# Mutational analysis of a nanobody against an antibiotic biosynthesis monooxygenase

The starting design is a nanobody (VHH) that sits against a largely nonpolar surface of an antibiotic biosynthesis monooxygenase from a Syntrophomonadaceae bacterium. All structures and outcomes here are computed predictions that have not been checked by experiment.

Target sequence: MITNIVTLKAKPGMEGEMAELLKSYIAQISDEEGTLTYTLLQAKKDPTEFIFYEVYKDKAAMELHGSTPLFKEVMMEKVVPFLAGKPQMTFCDIVASKE

Starting nanobody: QVQLVESGGGLVQAGGSLRLSCAASGNISSIYDMGWYRQTPGSQRELVATIYINENGYAGNTNYVDSVKGRFTISGDNAKNTVYLQMSSLKPEDTAVYYCNLDMLDWPRGKEYNYWGQGTQVTVSS

Predicted complex (target, then binder):
Amino acid sequence: MITNIVTLKAKPGMEGEMAELLKSYIAQISDEEGTLTYTLLQAKKDPTEFIFYEVYKDKAAMELHGSTPLFKEVMMEKVVPFLAGKPQMTFCDIVASKE
Amino acid sequence: QVQLVESGGGLVQAGGSLRLSCAASGNISSIYDMGWYRQTPGSQRELVATIYINENGYAGNTNYVDSVKGRFTISGDNAKNTVYLQMSSLKPEDTAVYYCNLDMLDWPRGKEYNYWGQGTQVTVSS
Repeated sequence: MITNIVTLKAKPGMEGEMAELLKSYIAQISDEEGTLTYTLLQAKKDPTEFIFYEVYKDKAAMELHGSTPLFKEVMMEKVVPFLAGKPQMTFCDIVASKE
Repeated sequence: QVQLVESGGGLVQAGGSLRLSCAASGNISSIYDMGWYRQTPGSQRELVATIYINENGYAGNTNYVDSVKGRFTISGDNAKNTVYLQMSSLKPEDTAVYYCNLDMLDWPRGKEYNYWGQGTQVTVSS
């Protein structure tokens, strides 16, 4: 399994539009079976900071997720223009989970 | 491949100003930082400043090493894939070779690709 924490920083004032794009995207990938977890968080004290908690079945599933026309059309073409900085990524092992 | 061409270095008296330019060309992704590093003989390259640039030409978050804050300004020209370093209030300790850097991200794979220019000498005389 591949676990990734992705931090996105929105341009000030664009956080609402970015949030709507991200929510719509998440709704559209529900059929992506190799994407086991795809959770979006927003920092309470900094509304420009968005965090994805992502879990993929394997490396091939993660690469498929990033290769879809939907990823390109939404994330690369619509979300990237709202970013104030490069996405930051931390690949992790899951050490423990309640579920 | 990405190529970086620096210009604008030279000799300047303490308290003076210089403007460095770095033009990027080649196959550049939509998500990258550009920046400036500097190096003196026998030392590691030191970050000076970075700026975020995306495909739509947005020049976003900047970052500076503390020793240049308030004196140096990084900016971008989105239409030309070019960044500038405006250096003011120059000190002899700013003397170094300044290197342009471009750091591209392959999202979502997290792979980064770094490209470097050949460097331009900045010499600040007292």

Residues are numbered sequentially along each chain, not by an antibody scheme. The binder's CDR2 residue Y52 lies along the target's L83–K86 loop, while framework N61 forms a backbone hydrogen bond with target A84. Binder D33, D103 and E112 form salt bridges with target K86. From CDR3, W107 reaches a hydrophobic patch that includes target F71, M75, M76 and V80.

## I31V/Y52E

Predicted binding by the I31V/Y52E mutant falls far below that of the starting design. Binder I31, in CDR1, originally contacts target M76, V80, K86 and P87. The mutant cannot be placed reliably, so its contacts are unknown. Valine shortens a hydrophobic contact and glutamate puts a charge where a ring lay against the target loop, so either could contribute.

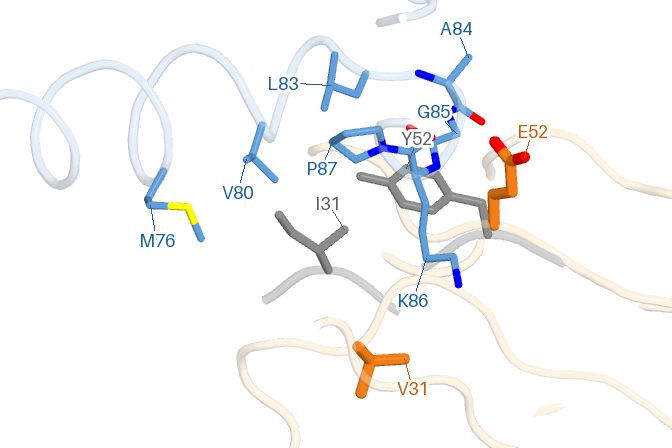
Y52E and I31V laid onto the earlier design's pose near target V80 and L83–P87, with old side chains gray, new ones orange and target residues blue. Here and below, any dashes link polar atoms that lie close in one sampled model; a bond that most other predictions lack is treated as absent in the text.

## Y52H/D103G

Y52H/D103G is predicted to be unfavorable for binding. No dependable pose emerges. Histidine offers the target loop a smaller, more polar ring, and glycine removes a CDR3 carboxylate that paired with target K86, both plausible costs.

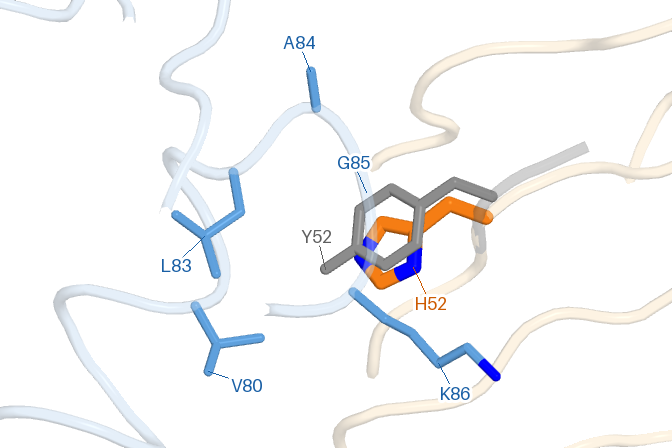
Y52H with target V80 and L83–K86.

## D33Y/N56I

If D33Y/N56I is tested, it should come out behind the starting design. Binder Y33 touches target G85 and K86 but cannot keep the aspartate's salt bridge. In CDR2, position 56 trades target P81 for E77. Binder Y52 also loses contact with target L83, A84 and K86, suggesting a disturbed fit along the loop.

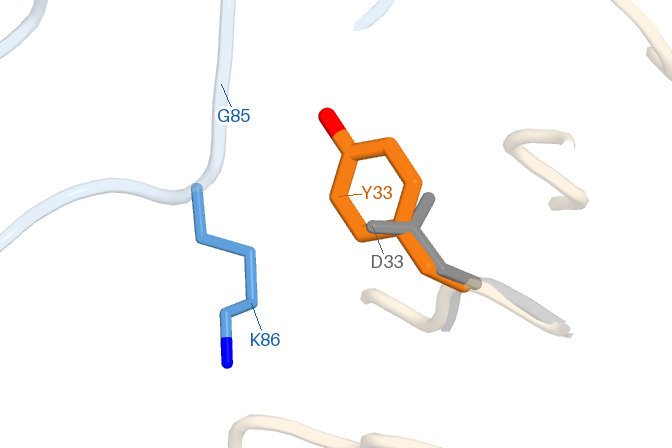
D33Y with target G85 and K86, the old binder laid onto the new pose.

## Y52M/P108G

The Y52M/P108G mutant is predicted to bind about as strongly as the starting design, which remains the running best. Binder M52 keeps only target L83 and G85, and G108 in CDR3 just grazes target G66 and F71, where proline rested. The binder's D33 salt bridge and N61 hydrogen bond disappear, while D103 gains contact with target K86. These mostly thinner contacts do not explain the level result.

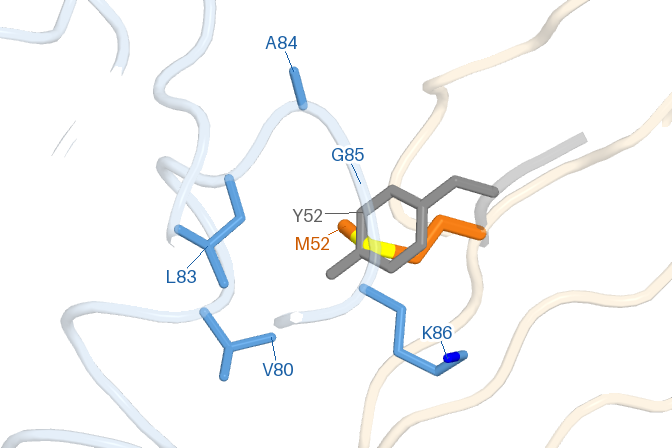
Y52M with target V80 and L83–K86.

## Y52F/G110L

In the model, Y52F/G110L appears to boost binding, and it becomes the running best. Binder F52 covers the same target loop residues as tyrosine, so the hydroxyl seems dispensable. In CDR3, L110 settles against target M62, M89 and F91, where glycine only skimmed the last two. Binder L105 gains target M89 and P108 gains M76, although the D33 salt bridge and some packing by N54 and W107 are lost. Added hydrophobic burial at 110 is a plausible cause, but the two mutations are not separated.

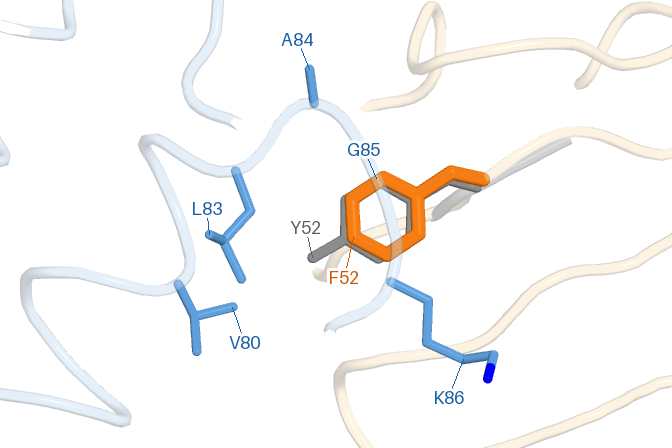
Y52F with target V80 and L83–K86.

## F52L/N54D/L105V/W107Y

Predicted binding by the F52L/N54D/L105V/W107Y mutant trails that of the running best by a wide margin. Its placement is uncertain. Three hydrophobic binder side chains shrink together, including L105, which rested on target K86, P87 and M89. Position 54 also gains a charge near target V80 and L83. No single mutation can be blamed.

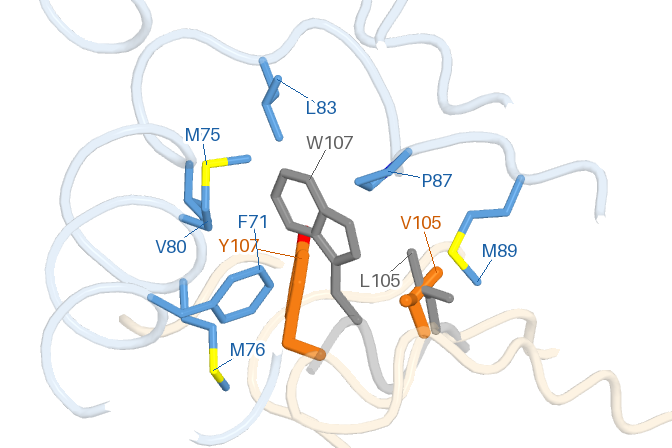
W107Y and L105V with target F71, M76, V80, P87 and M89.

## I31K/F52V/P108A/L110V

I31K/F52V/P108A/L110V is expected to be highly unfavorable for binding. The model finds no convincing arrangement. Lysine brings positive charge to a largely nonpolar site beside target K86, and the other mutations trim side chains that touched the target. Both effects could matter.

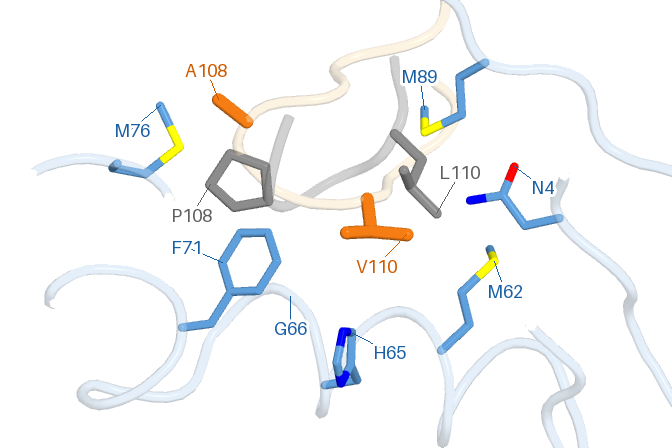
L110V and P108A with target M62, G66, F71, M76 and M89.

## L105F/L110W

If L105F/L110W is tested, it should come out level with the running best, and it is not adopted. Binder F105 retains leucine's partners, target K86, P87 and M89. Binder W110 keeps target M62 and M89 and hydrogen-bonds to the M62 backbone, but gives up F91. Binder N54 regains a hydrogen bond to the backbone of target V80. Both sites seem to have room for a ring, without net benefit.

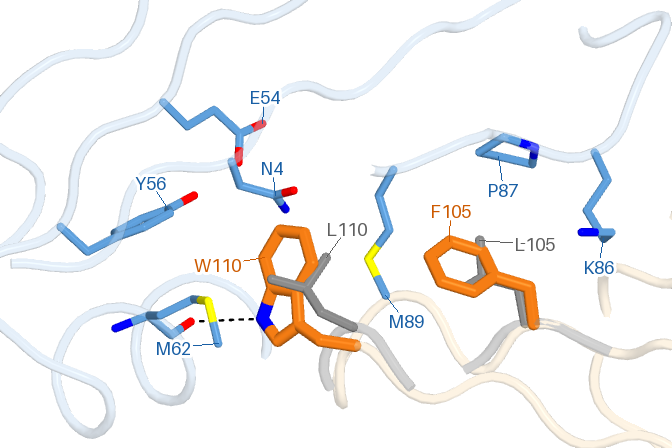
L110W and L105F with target M62, K86, P87 and M89.

## F52Q/N54R/L110M/E112G

The F52Q/N54R/L110M/E112G mutant is expected to bind much less strongly than the running best. It has no trustworthy pose. Glutamine replaces the ring on the target loop, arginine adds positive charge near target K11, and glycine removes a salt bridge to target K86. Methionine at 110 is conservative, but its effect cannot be read separately.

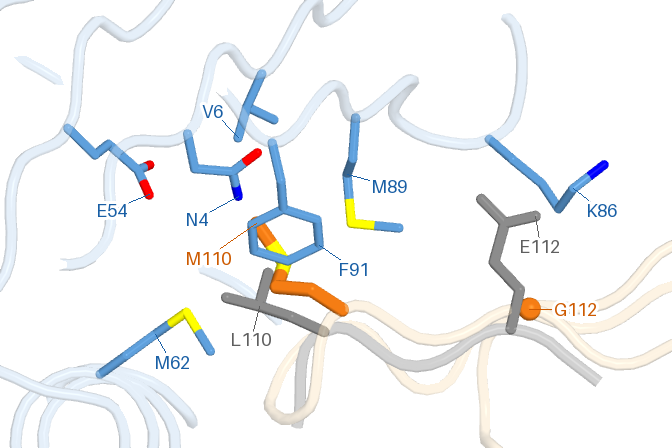
L110M and E112G with target M62, K86, M89 and F91.

## F52T/W107V

By prediction, F52T/W107V severely compromises binding. The complex is not modelled reliably. Two broad aromatic side chains become short, β-branched ones, which may be unable to cover the target loop or reach the patch around target F71 and M76.

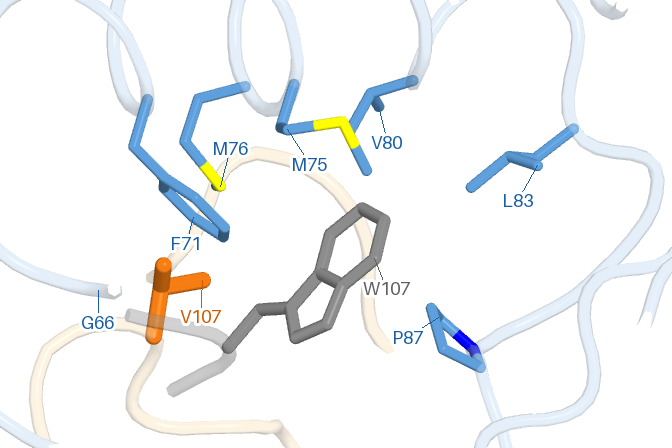
W107V with target F71, M75, M76 and V80.

## P108F/L110F

Computed binding by the P108F/L110F mutant trails that of the running best. Binder F110 keeps target M62, M89 and F91 and adds G66. Binder F108, however, touches target G66 and S67 and leaves F71 and M76, which proline reached. Losing that nonpolar contact may outweigh any gain at 110.

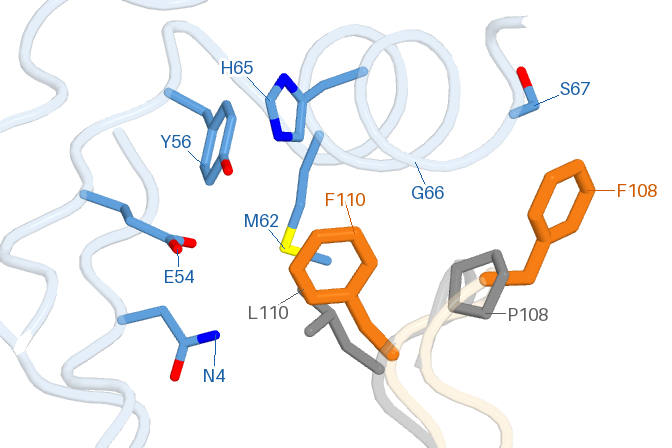
L110F and P108F with target M62, H65, G66 and S67.

## I31L/D33E/N56D/L110G

I31L/D33E/N56D/L110G is predicted to be unfavorable for binding. Binder L31 keeps its nonpolar partners but loses target K86, E33 still touches K86, and D56 moves closer to target P81. The clearest change is that G110 loses target M62 and only brushes M89 and F91. Binder W107 recovers target M89 and P108 loses M76, as in the starting design.

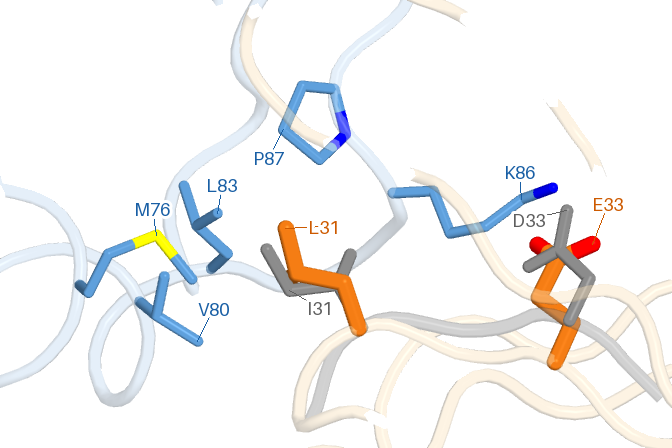
I31L and D33E with target M76, V80, K86 and P87.

## I31L/W107K

If I31L/W107K is tested, it should come out far behind the running best. No credible pose is found. I31L was compatible with a defined pose in the previous mutant, so suspicion falls on lysine, which would put a charge into the hydrophobic patch around target M76 and V80.

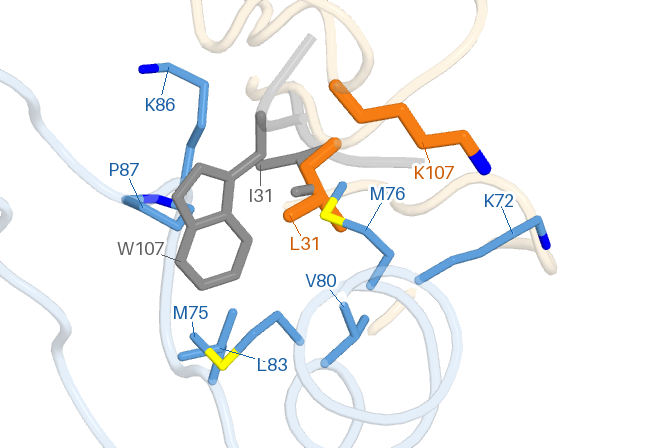
W107K and I31L with target M75, M76, V80 and P87.

## D33E/L110G

The D33E/L110G mutant is predicted to bind less strongly than the running best. Binder E33 has no persistent target partner, whereas aspartate touched K86. Binder G110 again leaves target M62, M89 and F91 largely uncovered, and P108 loses target M76. The predicted decline thus needs neither I31L nor N56D. It fits a benefit from a side chain at 110, although D33E accompanies both reversions.

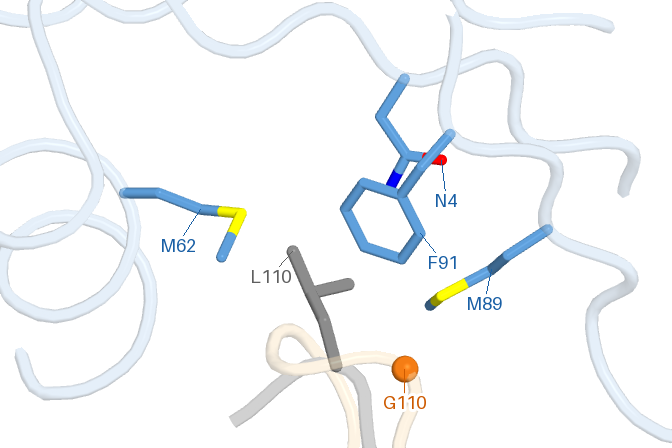
L110G with target N4, M62, M89 and F91.

## E55G/G57D/W107L/L110M

In the model, E55G/G57D/W107L/L110M appears to boost binding, and it becomes the running best. Binder positions 55 and 57, in CDR2, make no lasting target contact before or after. Binder L107 keeps only target F71 and M76 from tryptophan's wider footprint, and M110 holds target M62 and M89 but not F91. The contacts shrink and so do not explain the gain, which might involve loop conformation. Tryptophan is evidently not essential at 107 in this combination.

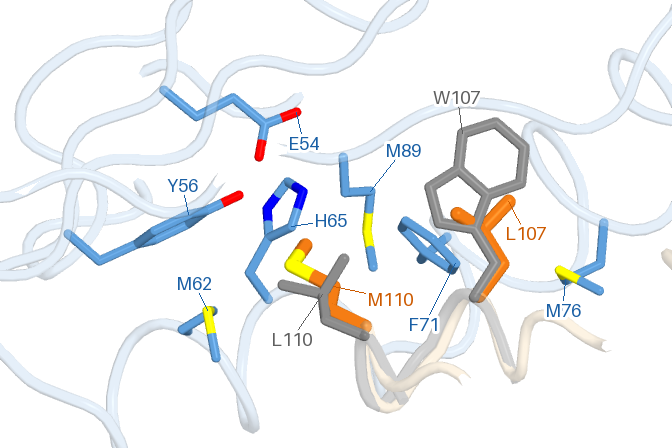
W107L and L110M with target M62, F71, M76 and M89.

## I31Q/L105E/P108F/E112Y

Predicted binding by the I31Q/L105E/P108F/E112Y mutant lies far below that of the running best. Its position on the target is unresolved. Polar side chains replace binder I31, which touched target V80 and K86, and L105, which touched K86, P87 and M89. The proline against target F71 and M76 and a salt bridge to K86 are also removed, so the cost may be shared.

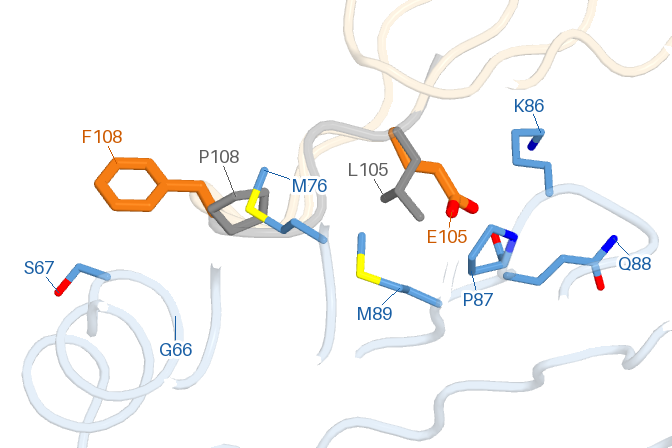
P108F and L105E with target G66, M76, K86, P87 and M89.

## I31M/F52I/Y58W/M110K

I31M/F52I/Y58W/M110K is expected to be strongly unfavorable for binding. Binder K110 forms a salt bridge with target E54 and still touches M62 and M89, but I52 retains only G85 of the target loop. Binder N61 loses its hydrogen bond to target A84. Binder M31 exchanges target K86 for P87, and position 58 stays free of stable contact. The new ion pair apparently cannot offset the loosened loop and the possible cost of burying lysine.

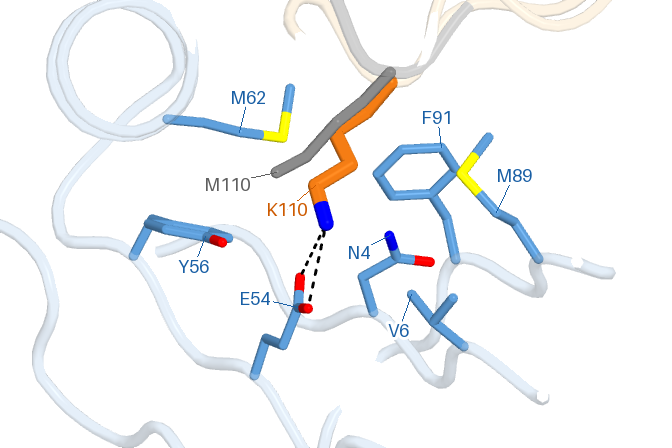
M110K with target E54, M62, M89 and F91.

## Final design

The best design overall is the E55G/G57D/W107L/L110M mutant, which differs from the start by Y52F/E55G/G57D/W107L/G110M. It is predicted to bind far better than the starting design, with a moderately confident interface.

Final nanobody: QVQLVESGGGLVQAGGSLRLSCAASGNISSIYDMGWYRQTPGSQRELVATIFINGNDYAGNTNYVDSVKGRFTISGDNAKNTVYLQMSSLKPEDTAVYYCNLDMLDLPRMKEYNYWGQGTQVTVSS

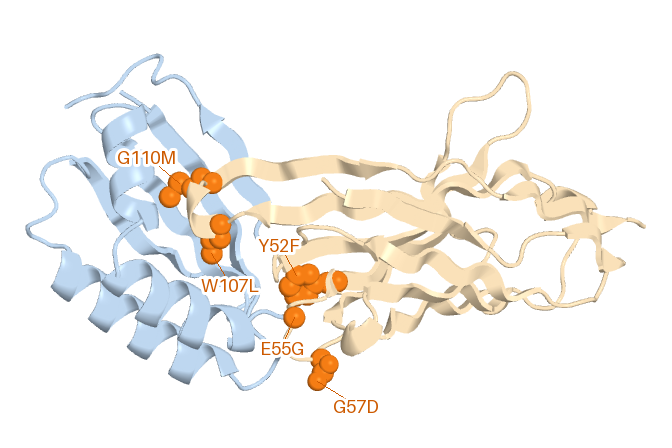
The final complex, with the target pale blue, the binder pale orange and side chains that differ from the start as orange spheres.

## What the predictions favor

Every mutant combines mutations, so preferences at single positions are inferences. Along the target's L83–K86 loop, the predictions favor phenylalanine or tyrosine at binder 52, supported by backbone hydrogen bonding from N61. Methionine at 52 is tolerated in one pairing, while polar or branched aliphatic replacements appear only in mutants predicted to be weaker. Target K86 is best met by acidic side chains at binder 103 and 112, with D33 alongside.

The rest of the interface is mainly hydrophobic. The predictions favor isoleucine at binder 31 against target V80, leucine or phenylalanine at 105 against target P87 and M89, and leucine or tryptophan at 107 with proline at 108 against target F71 and M76. At binder 110, methionine, leucine or tryptophan covers target M62 and M89.

Changes to avoid are charges at these nonpolar sites, valine at 107, phenylalanine at 108, glycine at 110 and loss of the carboxylates that pair with target K86.